Biochemist: The target is ribose 1,5-bisphosphate phosphokinase PhnN, from Alphaproteobacteria.

Target sequence: MQADNKPGGCFVAVVGPSGAGKDTIMDAARVALANDTRFHFVRRIITRPQMPGTEDHDSLDEAAFAKAAGEGAFALHWQAHGLSYGLPKSLDNEIADGTVVIANVSRRVLGDIRRLYAERSVVIISARPEVLAERLASRGRESREEIALRLAREVSFDDGADDVVIIDNSGEVAASTEAFLKHLQEMSVKTIA

Starting minibinder: MSFSELYSHEDYERDGRAGFRRALREWFRRQGLDDLADNPLPRIDDEFVDLLAAMVYGDDPPF

Backbone model:
């Protein structure tokens, strides 16, 4: 039968280990795409109070978050570190309207994302173990860096799925941001099957 | 055995930092790294434990 005359959008899930520079790459890309309505960087809702100098997010207390979740306000939600995180349900309408939505998510919800969003990609922002360890130790004691290095060698977000794209942020942020932007622009022109 | 196989994200959500510290010490001992398990690991602070967990499990640190 007659296909839709406008391609649908997609969900770009961004994951990666702490220390890889995920927020830096996402912020740089958001600024670069600020006037491009084909893209929307989703603001997370978090049960952490908004603090000066922290990530720009919406805040709810735990009771309000639980109420919103029960009312179907979230497309996705998860818990980490005693906090709750949610993505607004409205992103589903944006995808239906042809928007590429980009969201920082926990790797724990990748299974849900793969079930819910046929048009999607999983972008892993990572770096070499030595780089992660150095960034995590904050140039502190050498013993902290050695502990972090040994753990970093065991960290892998790449599960071999065909929707995975890896961006290495071991070097210049500008190069990694350009690679991320190229991928986002490729996702914006894909044809719906 | 990787660390997350020894002490999963679900284990961390249940048992927190104390379980993470015990699992990390055991994981280093299994690799023959008793010097690291006995010395620097008992002295790392809670903030660094949170950062290590955020690196391993891929979630934001609490602050």
């Amino acid at each position: 039968m007659q296909a839709d005359n406008k391609p649908g959008g997609c969900f770009v899930a961004v994951v990666g280990p702490s220390g890889a520079g995920k927020d830096t790459i996402m912020d740089a890309a958001r600024v670069a795409l600020a006037n491009d309505t084909r893209f929307h960087f989703v603001r997370r809702i978090i049960t952490r109070p908004q603090m000066p100098g922290t990530e720009d997010h919406d805040s709810l207390d735990e009771a309000a978050f639980a109420k919103a979740a029960g009312e179907g306000a979230f497309a996705l939600h998860w818990q980490a570190h005693g906090l709750s995180y949610g993505l607004p349900k409205s992103l589903d309408n944006e995808i239906a309207d042809g928007t590429v939505v980009i969201a920082n998510v926990s790797r724990r919800v990748l299974g849900d994302i793969r079930r819910l969003y046929a048009e999607r990609s999983v972008v892993i922002i990572s770096a070499r173990p030595e780089v992660l360890a150095e960034r995590l130790a904050s140039r502190g004691r050498e013993s902290r860096e050695e502990i972090a290095l040994r753990l970093a060698r065991e960290v892998s977000f790449d599960d071999g799925a065909d929707d995975v794209v890896i961006i290495d942020n071991s070097g210049e942020v500008a190069a990694s941001t350009e690679a991320f932007l190229k991928h986002l622009q490729e996702m914006s022109v894909k044809t719906i099957a | 055995m990787s660390f997350s196989e020894l002490y999963s994200h679900e284990d961390y959500e249940r048992d927190g930092r104390a379980g993470f510290r015990r699992a990390l010490r055991e994981w280093f001992r299994r690799q023959g790294l008793d010097d690291l398990a006995d010395n620097p690991l008992p002295r790392i602070d809670d903030e660094f434990v949170d950062l290590l967990a955020a690196m391993v499990y891929g979630d934001d640190p609490p602050f």

Structural biologist: Every structure and effect here is computationally predicted, not measured.

Biochemist: How do the binder substitutions His9 to Gln and Asp50 to Leu affect binding?

Structural biologist: Positively, by prediction, so this mutant becomes the baseline. Gln9 still rests against target Arg108, and Leu50 still only grazes target His81. Binder Tyr12 and Asp59 gain hydrogen bonds to His81, which may explain the improvement, though neither substitution can be credited alone.

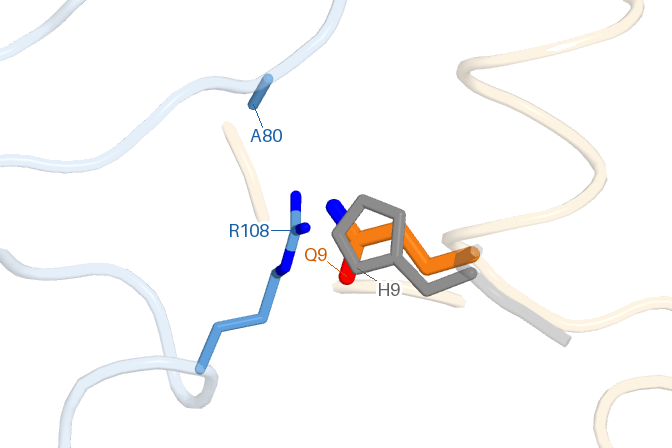
His9 to Gln near target Ala80 and Arg108, with the old side chain gray, the new one orange and target residues blue. Throughout, dashed lines are the polar contacts of just the one model drawn; the text counts only contacts that most of the models share.

Biochemist: I need a binder at least as good as the baseline. Do Tyr12 to Phe, Met55 to Ala, Tyr57 to Phe and Asp59 to Asn clear that bar?

Structural biologist: No, predicted binding falls far short. Ala55 keeps target Leu136 but loses methionine's reach to Ala148, Leu151 and Ala152. Phe12 lacks the hydroxyl that bonded to target His81. Both losses plausibly contribute.

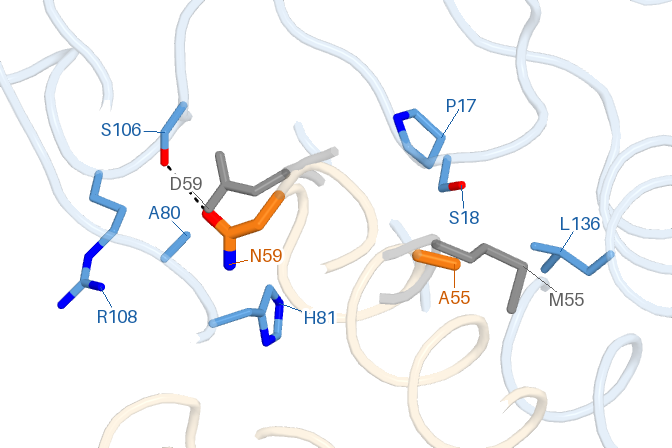
Met55 to Ala and Asp59 to Asn, with target His81, Ser106 and Leu136.

Biochemist: Suppose Arg43 to Tyr and Ala54 to Thr were introduced. What would happen?

Structural biologist: Little change is predicted, and the baseline stays. Tyr43 removes a positive charge near target Arg141, and Thr54 adds a hydrogen bond to target Ser18. Binder Asp59 loses its backbone bond to target His81, perhaps offsetting those gains.

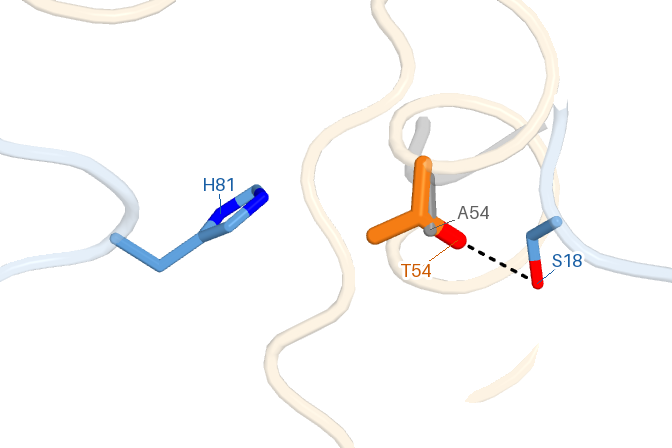
Ala54 to Thr beside target Ser18 and His81.

Biochemist: Does the mutant with Pro40 to Ala and Asp59 to Leu outperform the baseline?

Structural biologist: Yes, it is predicted to, and both carry forward. Leu59 gives up hydrogen bonds to target Ser106 and His81 and lies against His81 instead. Ala40 only brushes target Ser143, while binder Phe48 gains target Ala137. These contacts don't clearly explain the improvement.

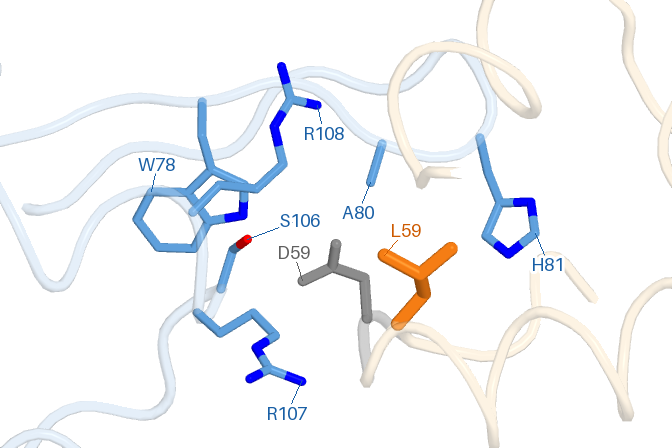
Asp59 to Leu among target Ala80, His81 and Ser106.

Biochemist: What's the effect of Phe28 to Lys with Leu51 to Trp?

Structural biologist: Strongly negative in the prediction, with no reliable placement of the binder. Phe28 covers target Ile147 and Arg150 in the baseline, and Leu51 meets target Leu136. Added charge and bulk may disrupt that packing.

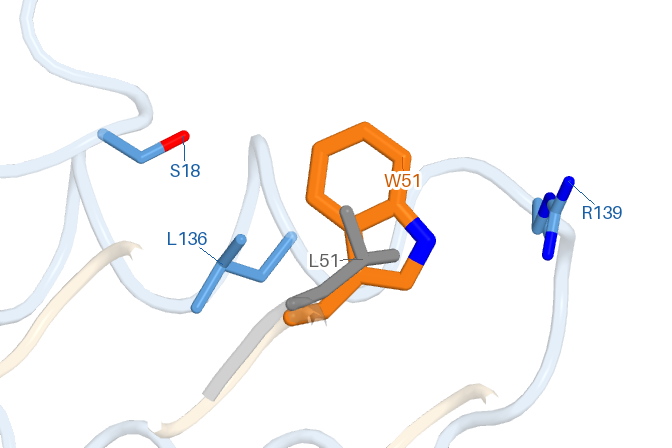
Leu51 to Trp near target Ser18, Leu136 and Arg139.

Biochemist: Is a mutant with Phe3 to Gly, Gln9 to Ala, Leu51 to Tyr and Met55 to Leu at least as good as the baseline?

Structural biologist: No, its computed binding is far worse and its pose uncertain. Gly3 and Ala9 drop side chains that meet target Leu151 and Arg108. Branched leucine may also fit less well than flexible methionine among target Leu132, Leu136 and Leu151.

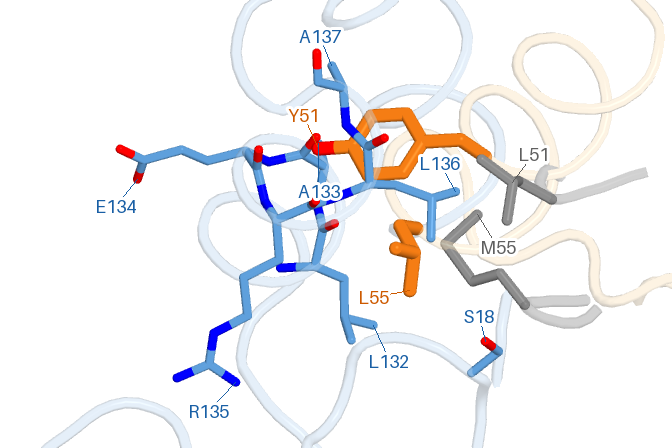
Met55 to Leu and Leu51 to Tyr, overlaid on the baseline pose near target Leu132 and Leu136.

Biochemist: What would happen with Phe20 to Thr, Phe28 to Val, Val56 to Arg and Leu59 to Ala?

Structural biologist: Binding is expected to weaken sharply, and no dependable complex emerges. Arg56 puts a long, charged side chain where valine meets target Leu151, while the other substitutions shrink nonpolar side chains. Hydrophobic packing probably suffers.

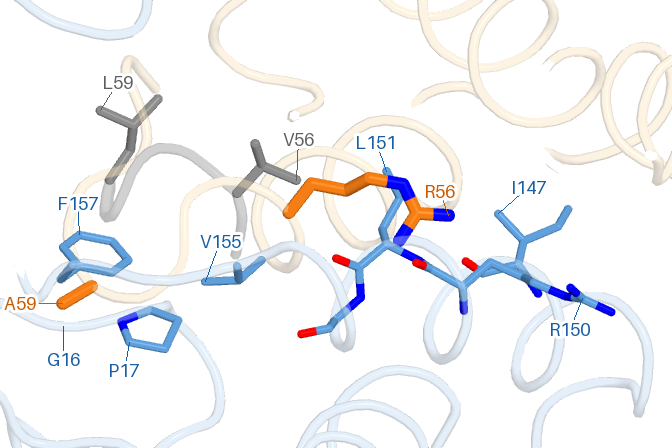
Val56 to Arg and Leu59 to Ala, overlaid on the baseline pose near target Pro17, Leu151 and Phe157.

Biochemist: Do Phe3 to Met, Glu10 to Asp, Arg43 to Glu and Leu59 to Asp together beat the baseline?

Structural biologist: Yes, predicted binding improves, making this the new baseline. Asp10 forms a salt bridge with target Arg108, whereas the longer glutamate has no steady partner. Asp59 regains its hydrogen bond to target Ser106, Met3 keeps target Leu151, and Glu43 makes no lasting contact. Aspartate and leucine at 59 both appear in improved mutants, so neither is shown to be superior.

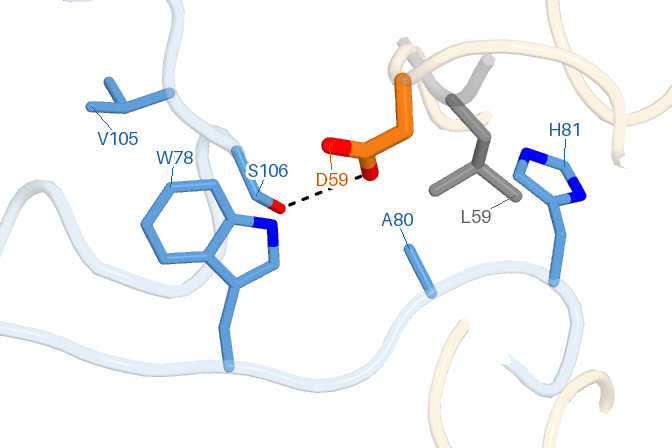
Leu59 to Asp beside target Ala80, His81 and Ser106.

Biochemist: Briefly, what's the effect of Glu13 to Arg and Asp60 to Ser?

Structural biologist: Very negative, as modelled, with the pose unresolved. In the baseline, Glu13 accepts hydrogen bonds from the backbone of target His81 and Gly82, which arginine's side chain cannot do. Serine cannot replace Asp60's salt bridge to target Arg44. Either loss could matter.

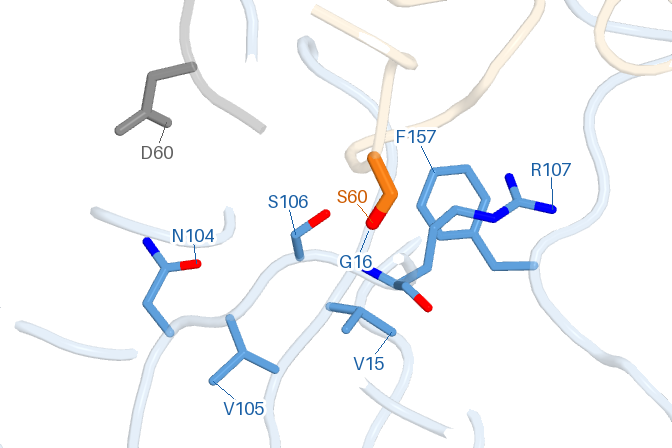
Asp60 to Ser, overlaid on the baseline pose near target Asn104, Val105 and Ser106.

Biochemist: Do Ser2 to Glu, Asp10 to Asn, Tyr12 to Gln and Leu51 to Tyr meet the baseline's standard?

Structural biologist: No, the prediction is far below it. Glu2 gains a salt bridge to target Arg107, but Asn10 loses the one to target Arg108, and binder positions 12 and 13 let go of the target's His81 loop. The new bridge apparently cannot compensate.

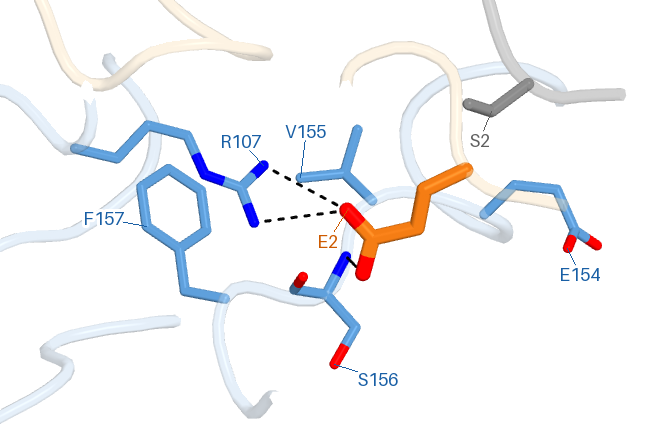
Ser2 to Glu with target Arg107, Glu154 and Ser156.

Biochemist: Suppose the binder carried Trp27 to Phe and Phe48 to Ile. What then?

Structural biologist: Modelled binding drops steeply, leaving no trustworthy pose. Trp27 normally spans target Arg150, Leu151 and Glu154, while Phe48 covers target Leu136, Ala137 and Arg144. The replacements are hydrophobic but may be too small for those surfaces.

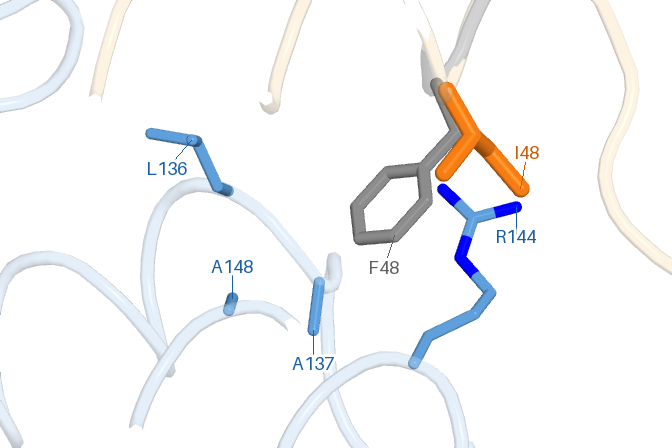
Phe48 to Ile, overlaid on the baseline pose near target Leu136, Ala137 and Arg144.

Biochemist: Does Ala54 to Ser with Pro62 to Tyr outperform the baseline?

Structural biologist: No, they are predicted to perform alike, so the baseline stays. Ser54 keeps the backbone bond to target Ser18 and adds a hydrogen bond to His81. Tyr62 leaves that histidine, and binder Asp60 loses its bridge to target Arg44, so the changes may cancel.

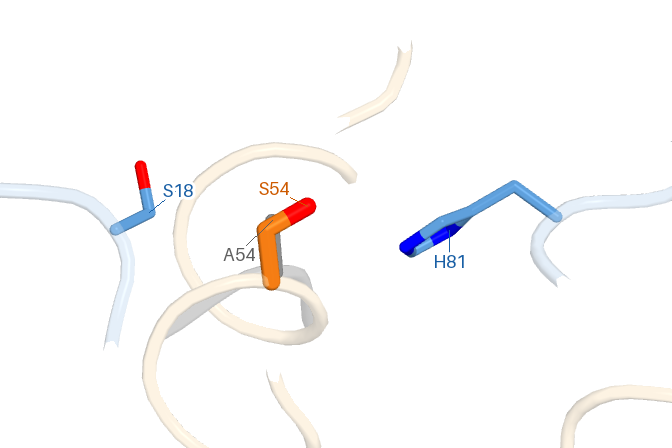
Ala54 to Ser beside target Ser18 and His81.

Biochemist: What effect do Gln9 to Gly and Ala40 to Phe have?

Structural biologist: A large negative one is predicted, without a settled pose. Glycine removes the side chain touching target Arg108 and may loosen the binder's first helix. Phenylalanine could crowd target Ser143 and Ile147, which alanine only skims.

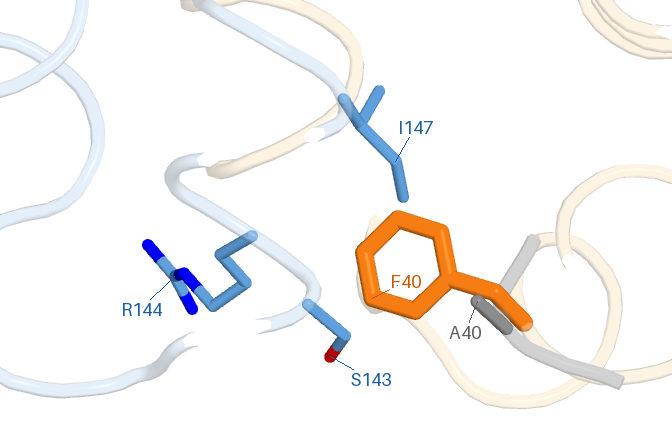
Ala40 to Phe, overlaid on the baseline pose near target Ser143, Arg144 and Ile147.

Biochemist: Would Ala40 to Leu, Phe48 to Ala, Asp59 to Glu and Asp60 to Glu at least match the baseline?

Structural biologist: No, expected binding is much poorer and the placement doubtful. Ala48 removes the ring lying on target Leu136 and Arg144. The glutamates preserve charge, but their extra length may misalign them with target Ser106 and Arg44.

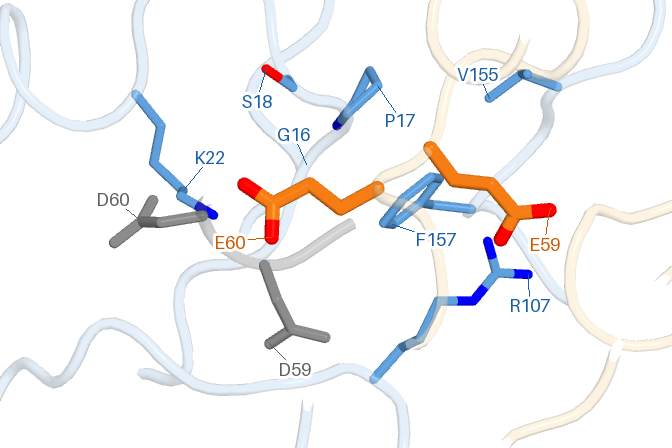
Asp59 to Glu and Asp60 to Glu, overlaid on the baseline pose near target Ser18, Lys22 and Arg107.

Biochemist: What if the substitutions were Phe28 to Trp, Phe48 to Asp, Ala54 to Tyr and Asp60 to Tyr?

Structural biologist: Predicted binding weakens greatly, and the new contacts are uncertain. Asp48 brings charge to the nonpolar patch at target Leu136, Tyr60 cannot form a salt bridge with target Arg44, and the larger residues at binder positions 28 and 54 may not fit.

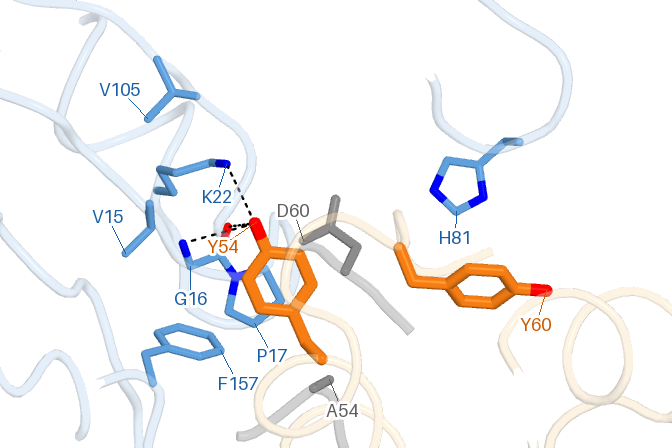
Asp60 to Tyr and Ala54 to Tyr, with target Pro17, Lys22 and His81.

Biochemist: Do Asp10 to Glu, Asp45 to Ala, Phe48 to Tyr and Leu51 to Phe improve on the baseline?

Structural biologist: No, this mutant is computed to do far worse, with no clear docking position. Glu10 may forfeit the bridge to target Arg108, while an added hydroxyl at 48 and a ring at 51 could disturb the binder's fit around target Leu136.

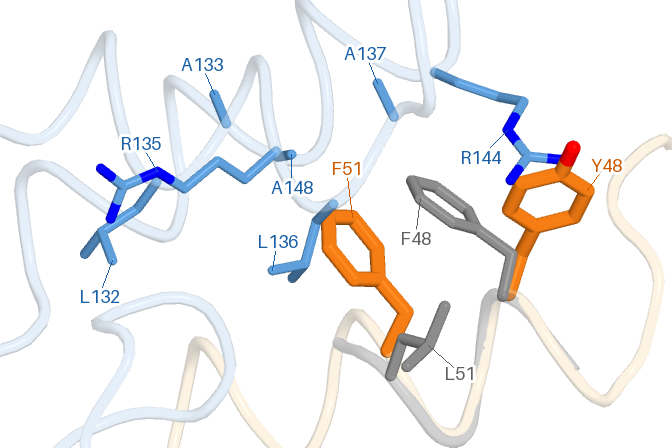
Phe48 to Tyr and Leu51 to Phe, overlaid on the baseline pose near target Leu136 and Arg144.

Biochemist: And the effect of Asp10 to Ala, Trp27 to Tyr, Phe48 to Asp and Tyr57 to Phe?

Structural biologist: Strongly negative by prediction, with the complex poorly defined. Ala10 has no charge to pair with target Arg108, Tyr27 offers target Leu151 a smaller ring, and Asp48 probably suits target Leu136 poorly. Their contributions can't be separated.

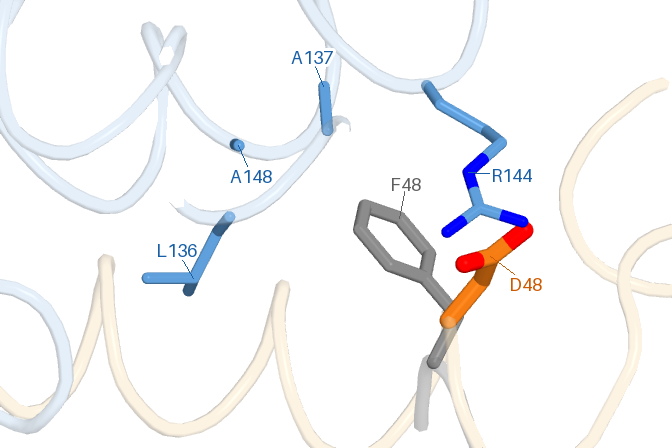
Phe48 to Asp, overlaid on the baseline pose near target Leu136, Ala137 and Arg144.

Biochemist: With the baseline as the bar, do Leu33 to Gln, Ala54 to Arg, Gly58 to Gln and Asp60 to Gln clear it?

Structural biologist: No, modelled binding misses it widely. Gln58 reaches target Pro17 and Phe157, and Gln60 bonds to target Lys22 and Val105. However, the backbone bonds to target Ser18 and His81 and the bridge to Arg44 disappear, which may outweigh those additions.

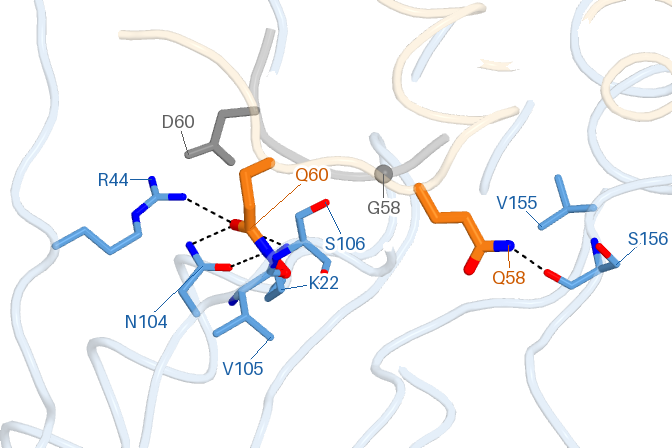
Asp60 to Gln and Gly58 to Gln, with target Lys22, Arg44, Val105 and Ser156.

Biochemist: Which design is best overall?

Structural biologist: The one carrying Phe3 to Met, His9 to Gln, Glu10 to Asp, Pro40 to Ala, Arg43 to Glu and Asp50 to Leu. It is predicted to bind far better than the start, with a confidently modelled interface.

Its sequence is: MSMSELYSQDDYERDGRAGFRRALREWFRRQGLDDLADNALPEIDDEFVLLLAAMVYGDDPPF

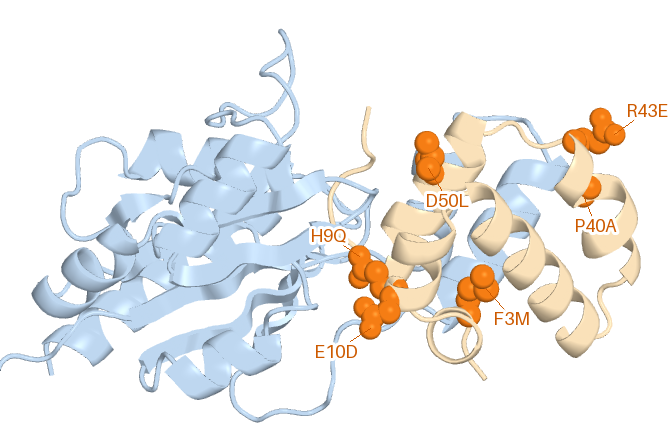
The final complex, with the target pale blue, the binder pale orange and side chains that differ from the start as orange spheres.

Biochemist: What does this target want from a binder?

Structural biologist: The predictions favor a hydrophobic face against target Leu136, Ile147 and Leu151, built from the binder's aromatic Trp27, Phe28 and Phe48 and aliphatic Leu51, Leu52, Met55 and Val56. They also favor polar partners: binder Asp10 for target Arg108, Tyr12 and Glu13 for the target's His81 loop, and Asp60 for target Arg44. Binder position 54 accepts alanine, serine or threonine, all keeping the backbone bond to target Ser18, and position 59 accepts aspartate or leucine.

Because the substitutions come in groups, these preferences are inferences. They argue against shrinking or charging the hydrophobic face, putting aromatics at binder position 51, or trading the hydrogen bonds to the target's His81 loop for contacts elsewhere.